# Swapping side chains on a minibinder against an isochorismatase-like protein

Target, a bacterial isochorismatase-like domain-containing protein: MKILIVIDMLNGFCRTGYPLSLPVATTSIEKYIIERIGSTETEGGKVIFVCDSHTLADPEIGNPYPPHCMKGTVEAEIIDDLKPLADKSIVLTKNTLSIFLNTELDKLLERFQPSEVEVTGVCTDICDLFAVYELRIRGYNVFVSDKGVLPLSPDKQTEYLEYFKNRLGARTE

Starting binder, 77 residues: MKKLTKKEKYEPYFKFYELMMKIFHSEDEDEKEEAIEELKEVAKEYLEEFKKQMNIYKYFGNSDYYNLMKKVFEEIQ

Computed backbone of the complex, before any changes:
């Protein structure tokens, strides 16, 4: 079976006016993610949302990141376009750049034994990068599409996709 | 010297964040103006923390937040 991971598709990144709002619209990756959720479920796979949910105590808040996606705020909510799908999916919260640290993800992956894990969401050069790394060192096959991820630094997409493929052993498109 | 708790160490950063959320998102102009004046007072009290957070926004954040903090920093000098 395959697993689709959807990282940080939250108001604080995907909508304007927040401290870490992305500089470009996320509509294209939203459409891709909606399609991939549908196909993953049709094929008998599982969808896992992993979402920032911060407190001031978190190591990365204040160095290097400003407070963002704070627990209980509108920033930490999954965007409306994905919310109905997330309501029918597994949703994990994280308090670091790692999708594994302080989450149930390791246990879920051991239970499901996926043949491949696709990484989608934001940001290619931050949380997605560490997700690809942490999945690969655990021996999972990883897939990343350039249509499913978006970088914080707009000029970094190609560089990091090549890094995923050539240095981390992911399959990319 | 007394070692600060993690909460005490990071409290100013959360206060800056809360005030900026009011400044950018409140529909009440009086609330926004009060938040701006309070941000100036908290920035004076925690000047080194304010400079640190302003520098973070320079590189990792929404430029509107950086520009607000820069304007406040210039006004409180």

The site was almost all loop: target residues T16 to S21, much of L56 to M70, and L152, plus the helical E75. It offered prolines and other nonpolar side chains for packing, and exposed backbone for hydrogen bonds. All structures here were generated by computer, and the binding effects were predicted from them rather than measured.

Each round started from the best design so far, the template. Residues are the binder's unless labelled as the target's.

## Round 1: F14I, Q53G, F60Y, G61F

Binding was evaluated for these four swaps, which hurt it in the prediction. F14 had rested against target L56 and M70, and F60 against target Y65. The variant could not be placed reliably, leaving the cause open, though glycine at 53 may have destabilized helix 3.

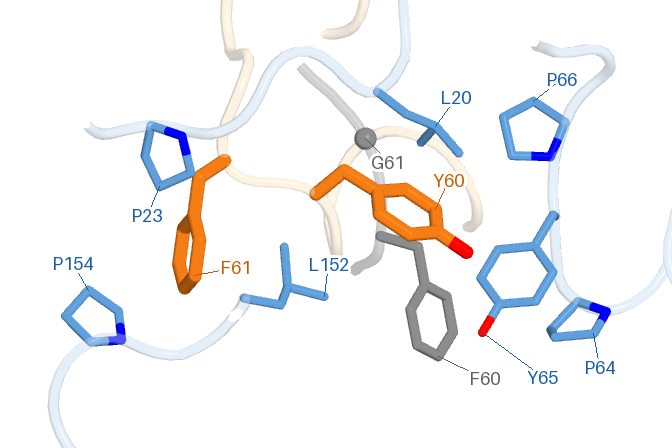
F60Y and G61F near target L20, Y65 and L152, with old side chains gray, new ones orange and target residues blue. Here and below, any dashes link polar atoms that lie close in one sampled model; the text counts only contacts that most of the models share.

## Round 2: I56W, F60S, G61W, N62M

What this set did, basically, was reduce predicted binding. I56 had covered target P64, Y65 and P66, while N62 hydrogen-bonded to the backbone of target Y18 and P19. No trustworthy complex emerged, but methionine lacks asparagine's side-chain amide, which could have contributed.

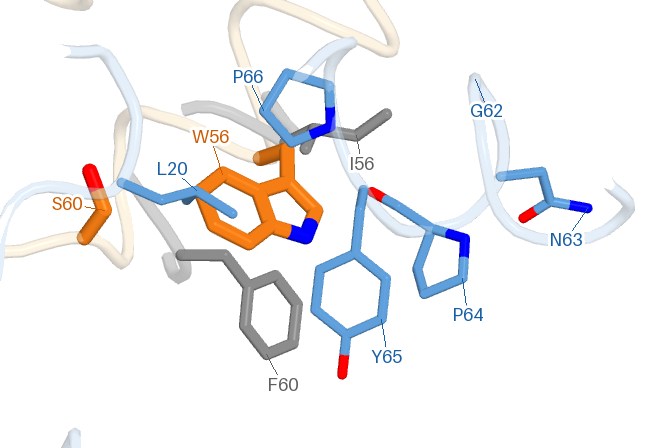
I56W and F60S beside target L20, P64, Y65 and P66.

## Round 3: I56M

As for I56M, the binder ended up with about the same predicted affinity, and the template stayed. Methionine kept target P64 and P66 and traded target Y65 for G62, apparently an even exchange of nonpolar contact.

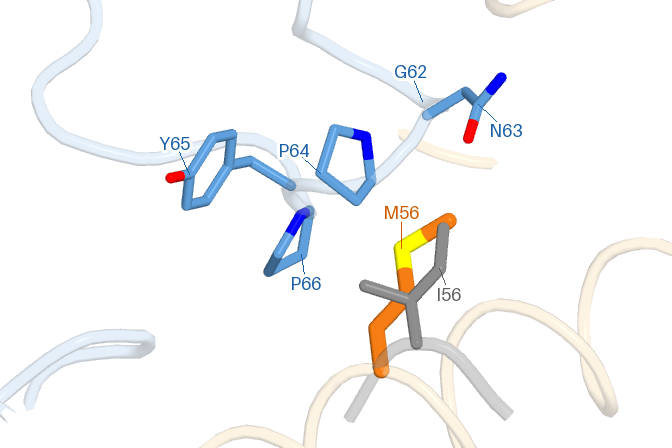
I56M against the target stretch from G62 to P66.

## Round 4: K7Q, Y10K, F14L, M21T

Modelled here were four helix 1 swaps, which appeared to enhance binding greatly and became the new template.

Y10 had only grazed the target. K10 lay against target L56 and I61 and hydrogen-bonded to the backbone of target L56, D58 and I61. Lysine suits such a loop, with a nonpolar stem for packing and an amine for backbone carbonyls. Q7 took over target A57 from K6, L14 kept target L56 but lost M70, and T21 gave up target P19. K10 looked the likeliest contributor, but was never tested alone.

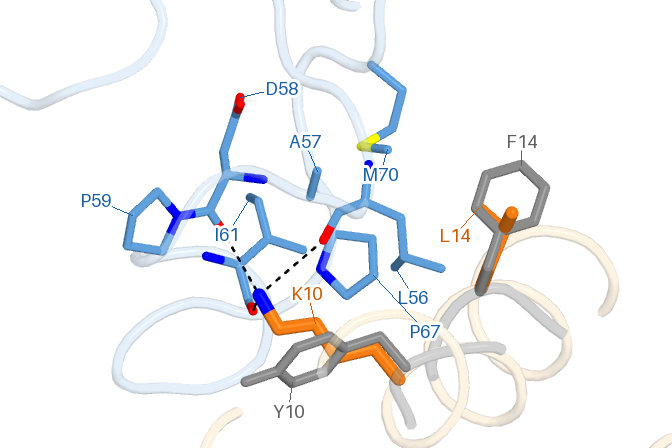
Y10K and F14L near target L56, D58, I61 and M70.

## Round 5: L14S, T21E, Q53K, F60L

This combination amounted to a large downgrade in predicted binding. In the template, L14 touched target L56, Q53 bonded to the backbone of target G62, and F60 reached target L20, P64 to P66 and L152. Losing some of that may have mattered, but the new placement was too uncertain to tell.

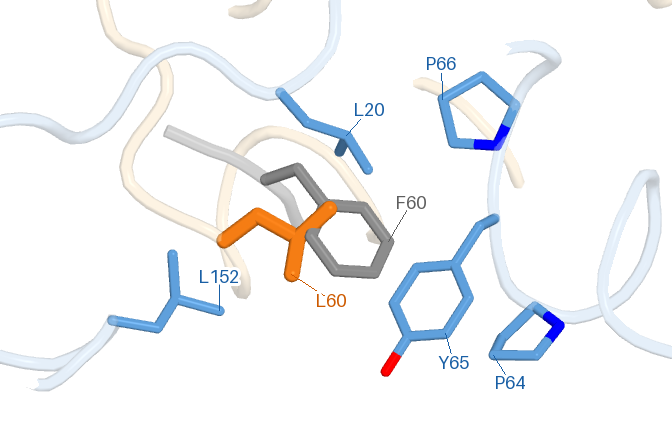
F60L among target L20, Y65, P66 and L152.

## Round 6: I56F

Engineered into the template, I56F tightened predicted binding and was carried forward. The ring kept target P64, Y65 and P66 and also reached target L20. Nearby, K52 gained hydrogen bonds to target N63 and the G62 backbone, while F60 lost target Y65. The benefit may have come from the ring's reach, the neighbouring adjustments, or both.

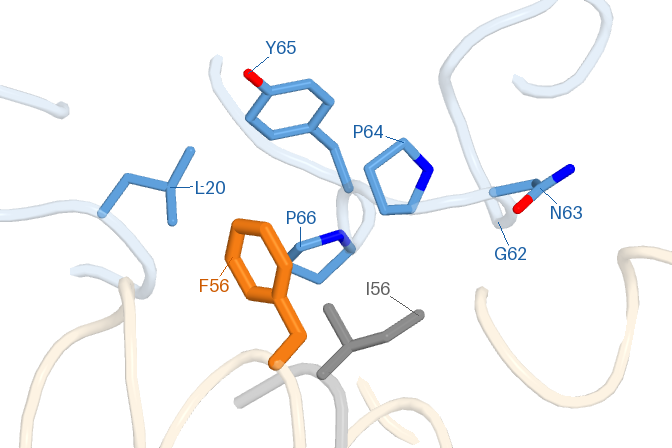
I56F with target L20 and G62 to P66.

## Round 7: Q53L, F56Q, F60Q, N62L

When evaluated, these swaps badly hurt predicted binding, and no dependable complex was found. Polar glutamines replaced rings that had faced target L20, P64 to P66 and L152. Leucines replaced amides at positions that had bonded to the backbone of target P64 and Y18. Plausibly, the chemistry was mismatched both ways.

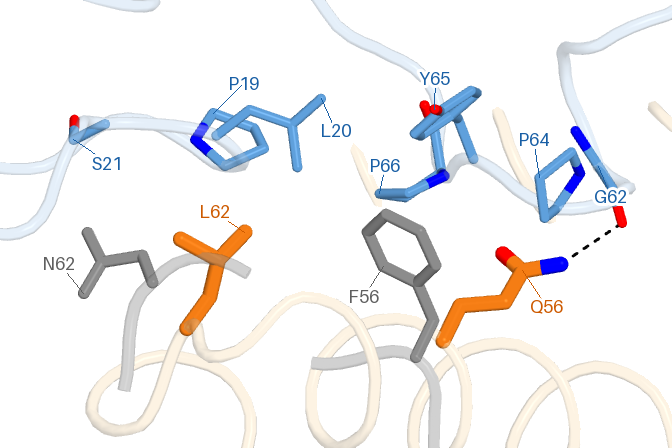
F56Q and N62L near target P19, L20, P64 and P66.

## Round 8: E11D, L14F, F56Y, F60Y

The net effect of these swaps was to reduce modelled binding. D11 and F14 touched target L56, and Y60 kept target L152. However, Y56 lost target L20, and K10 lost its bond to the backbone of target I61. Either loss could have contributed.

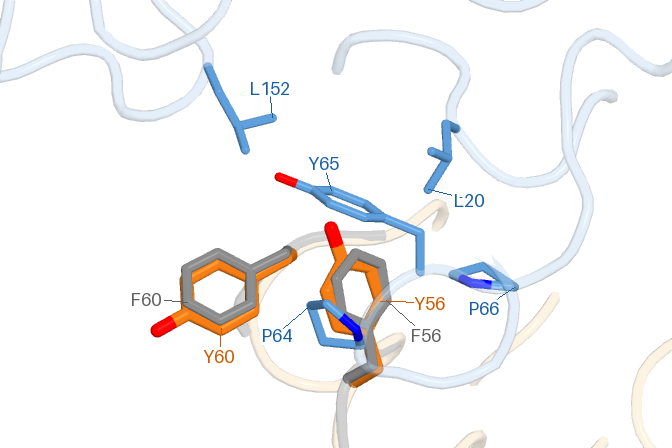
F56Y and F60Y beside target L20, Y65, P66 and L152.

## Round 9: H25Y

With H25Y, the binder ended up binding worse in the model. Tyrosine kept the hydrogen bond to the backbone of target G17 but lost contact with target Y18, and binder Y65 stopped packing against target G17. The smaller histidine probably fitted this turn better.

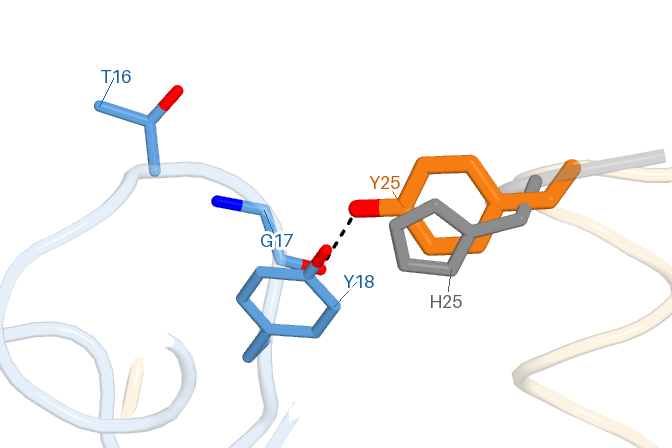
H25Y next to target T16, G17 and Y18.

## Round 10: F24M, F56W, Y57A, Y65D

These four swaps were modelled together and appeared to impair binding severely. A57 lost the tyrosine's contacts with target P19 and P66. D65 merely brushed target P19, where tyrosine had covered target G17 to P19 and bonded to the backbone. W56 gained a bond to the backbone of target P64 as Q53 lost its own, K52 released target N63, and M24 made no lasting contact. Uncovering target P19 was one likely cost.

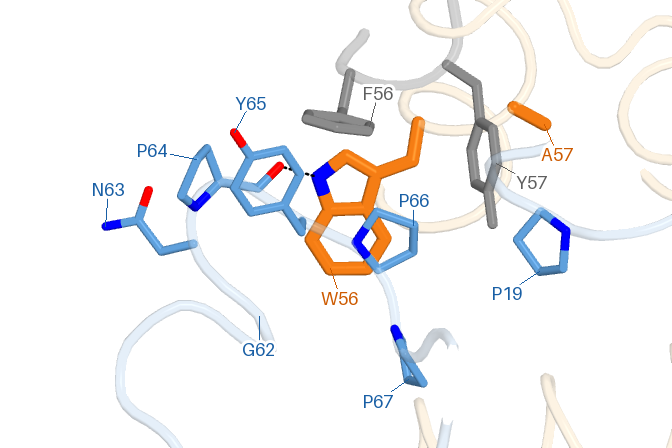
F56W and Y57A near target P19, P64 and P66.

## Round 11: Y17A, E38K, F56I, F60V

This set was an upgrade to predicted binding and became the template.

V60 nestled against target L20, Y65 and P66, whereas F60 had been leaning on target L152. A17 gave up the tyrosine's broad packing and its hydrogen bond to target E75, but L14 gained target P67 and M70, and T21 gained target Y18. Back as isoleucine, position 56 lost target L20, and K52's bonds disappeared. K38 made no steady contact. Smaller side chains may have let their neighbours settle better, though no swap was isolated.

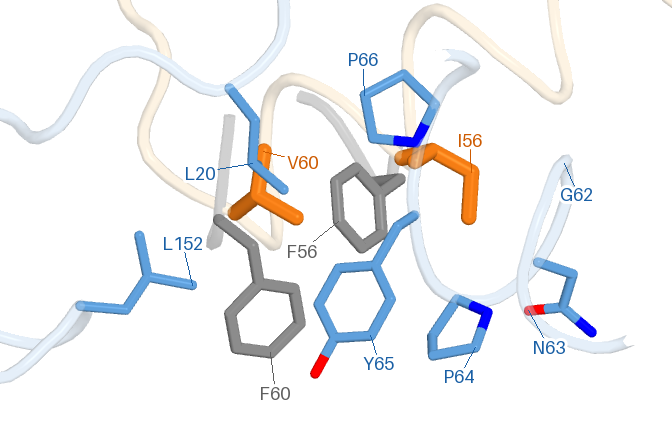
F56I and F60V with target L20, Y65, P66 and L152.

## Round 12: E11Y

Built into the template, E11Y sharply loosened predicted binding. Both side chains only skimmed target L56, but K10 lost its packing there and its bonds to the backbone of target L56 and D58. New contacts from Y13, A17 and V60 did not compensate. The damage seemed indirect.

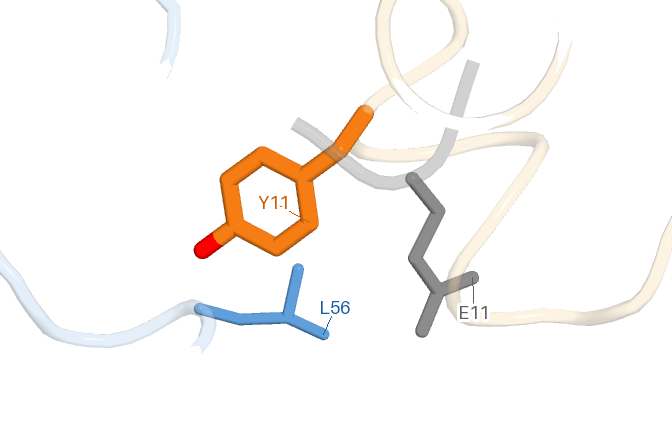
E11Y beside target L56.

## Round 13: L14F, H25I, Y57F, Y65F

Evaluated together, these swaps hurt predicted binding. Each position kept its packing partners, but I25 lost the hydrogen bonds to the backbone of target T16 and G17, and F65 lost the one to target G17. Q53, I56 and V60 also shed contacts. Packing alone apparently could not replace the polar groups.

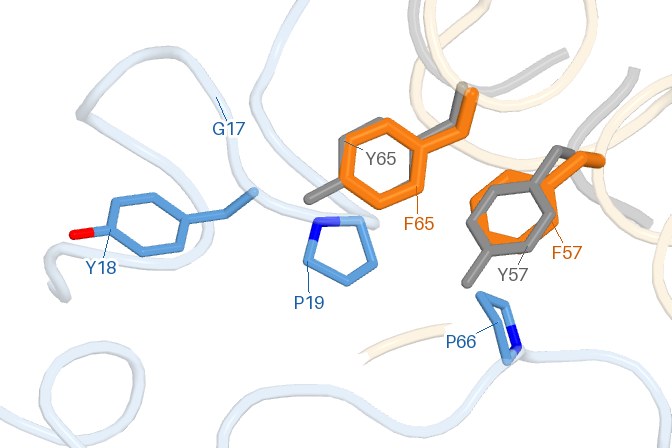
Y65F and Y57F near target G17, Y18, P19 and P66.

## Round 14: L14F, A17Y, Q53N, Y65W

What these swaps did was greatly reduce expected binding. Y17 recovered its old contacts, including the bond to target E75, and W65 preserved the tyrosine's interactions. But the shorter N53 lost the bond to target G62, F14 lost target P67, and T21, H25 and I56 lost target Y18, T16 and P64, respectively. Added bulk may have disturbed this template's fit.

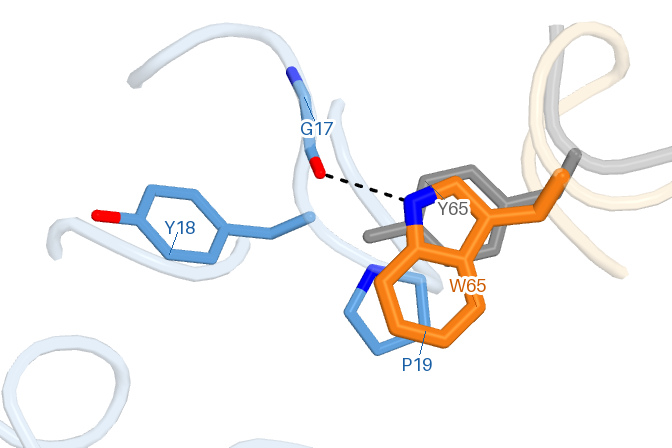
Y65W against target G17, Y18 and P19.

## Round 15: E11S

As for E11S, predicted binding ended up far worse. Serine, like glutamate, hardly met target L56. Farther away, H25 and Q53 lost bonds to the backbone of target G17 and G62, respectively, and I56 lost target P64. Position 11's own contacts did not explain its sensitivity.

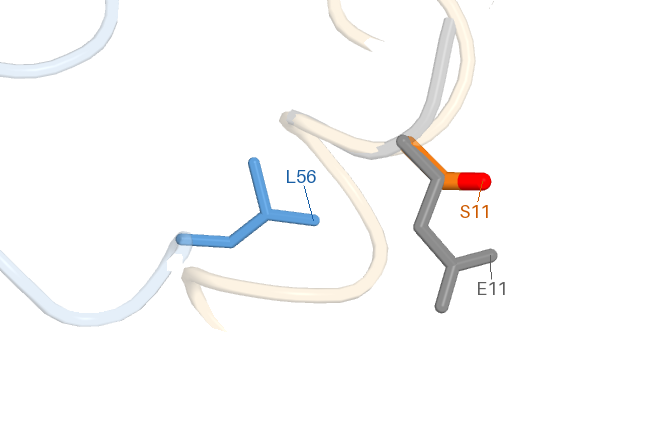
E11S beside target L56.

## The final design

The best design came from round 11 and was predicted to bind far better than the start, with a confidently modelled interface. It carried K7Q, Y10K, F14L, Y17A, M21T, E38K and F60V.

Final sequence: MKKLTKQEKKEPYLKFAELMTKIFHSEDEDEKEEAIEKLKEVAKEYLEEFKKQMNIYKYVGNSDYYNLMKKVFEEIQ

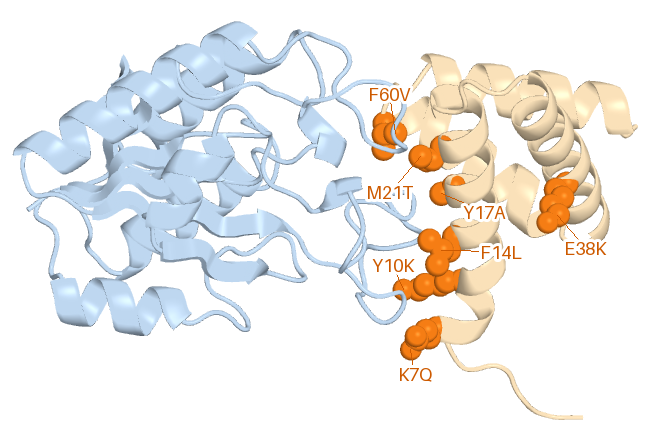
The final complex, with the target pale blue, the binder pale orange and side chains changed from the start as orange spheres.

## What this target wants

The predictions favored hydrogen bonds to the target's loop backbone, surrounded by nonpolar packing. The polar anchors were lysine at 10 for target L56, D58 and I61, histidine at 25 and tyrosine at 65 around target G17, glutamine at 53 for target G62, and asparagine at 62 for target Y18 and P19.

For packing, they favored leucine at 14, tyrosine at 57 against target P19 and P66, and a nonpolar pair at 56 and 60. Phenylalanine helped at 56 alongside F60, but the best design combined I56 and V60 with a small residue at 17. Most of these preferences came from combined swaps, so they remain tentative.

The clearest things to avoid were tyrosine at 25 and replacing E11 with tyrosine or serine, despite its slight contact. The predictions also disfavored sets that removed backbone-binding groups or put polar side chains at 56 and 60.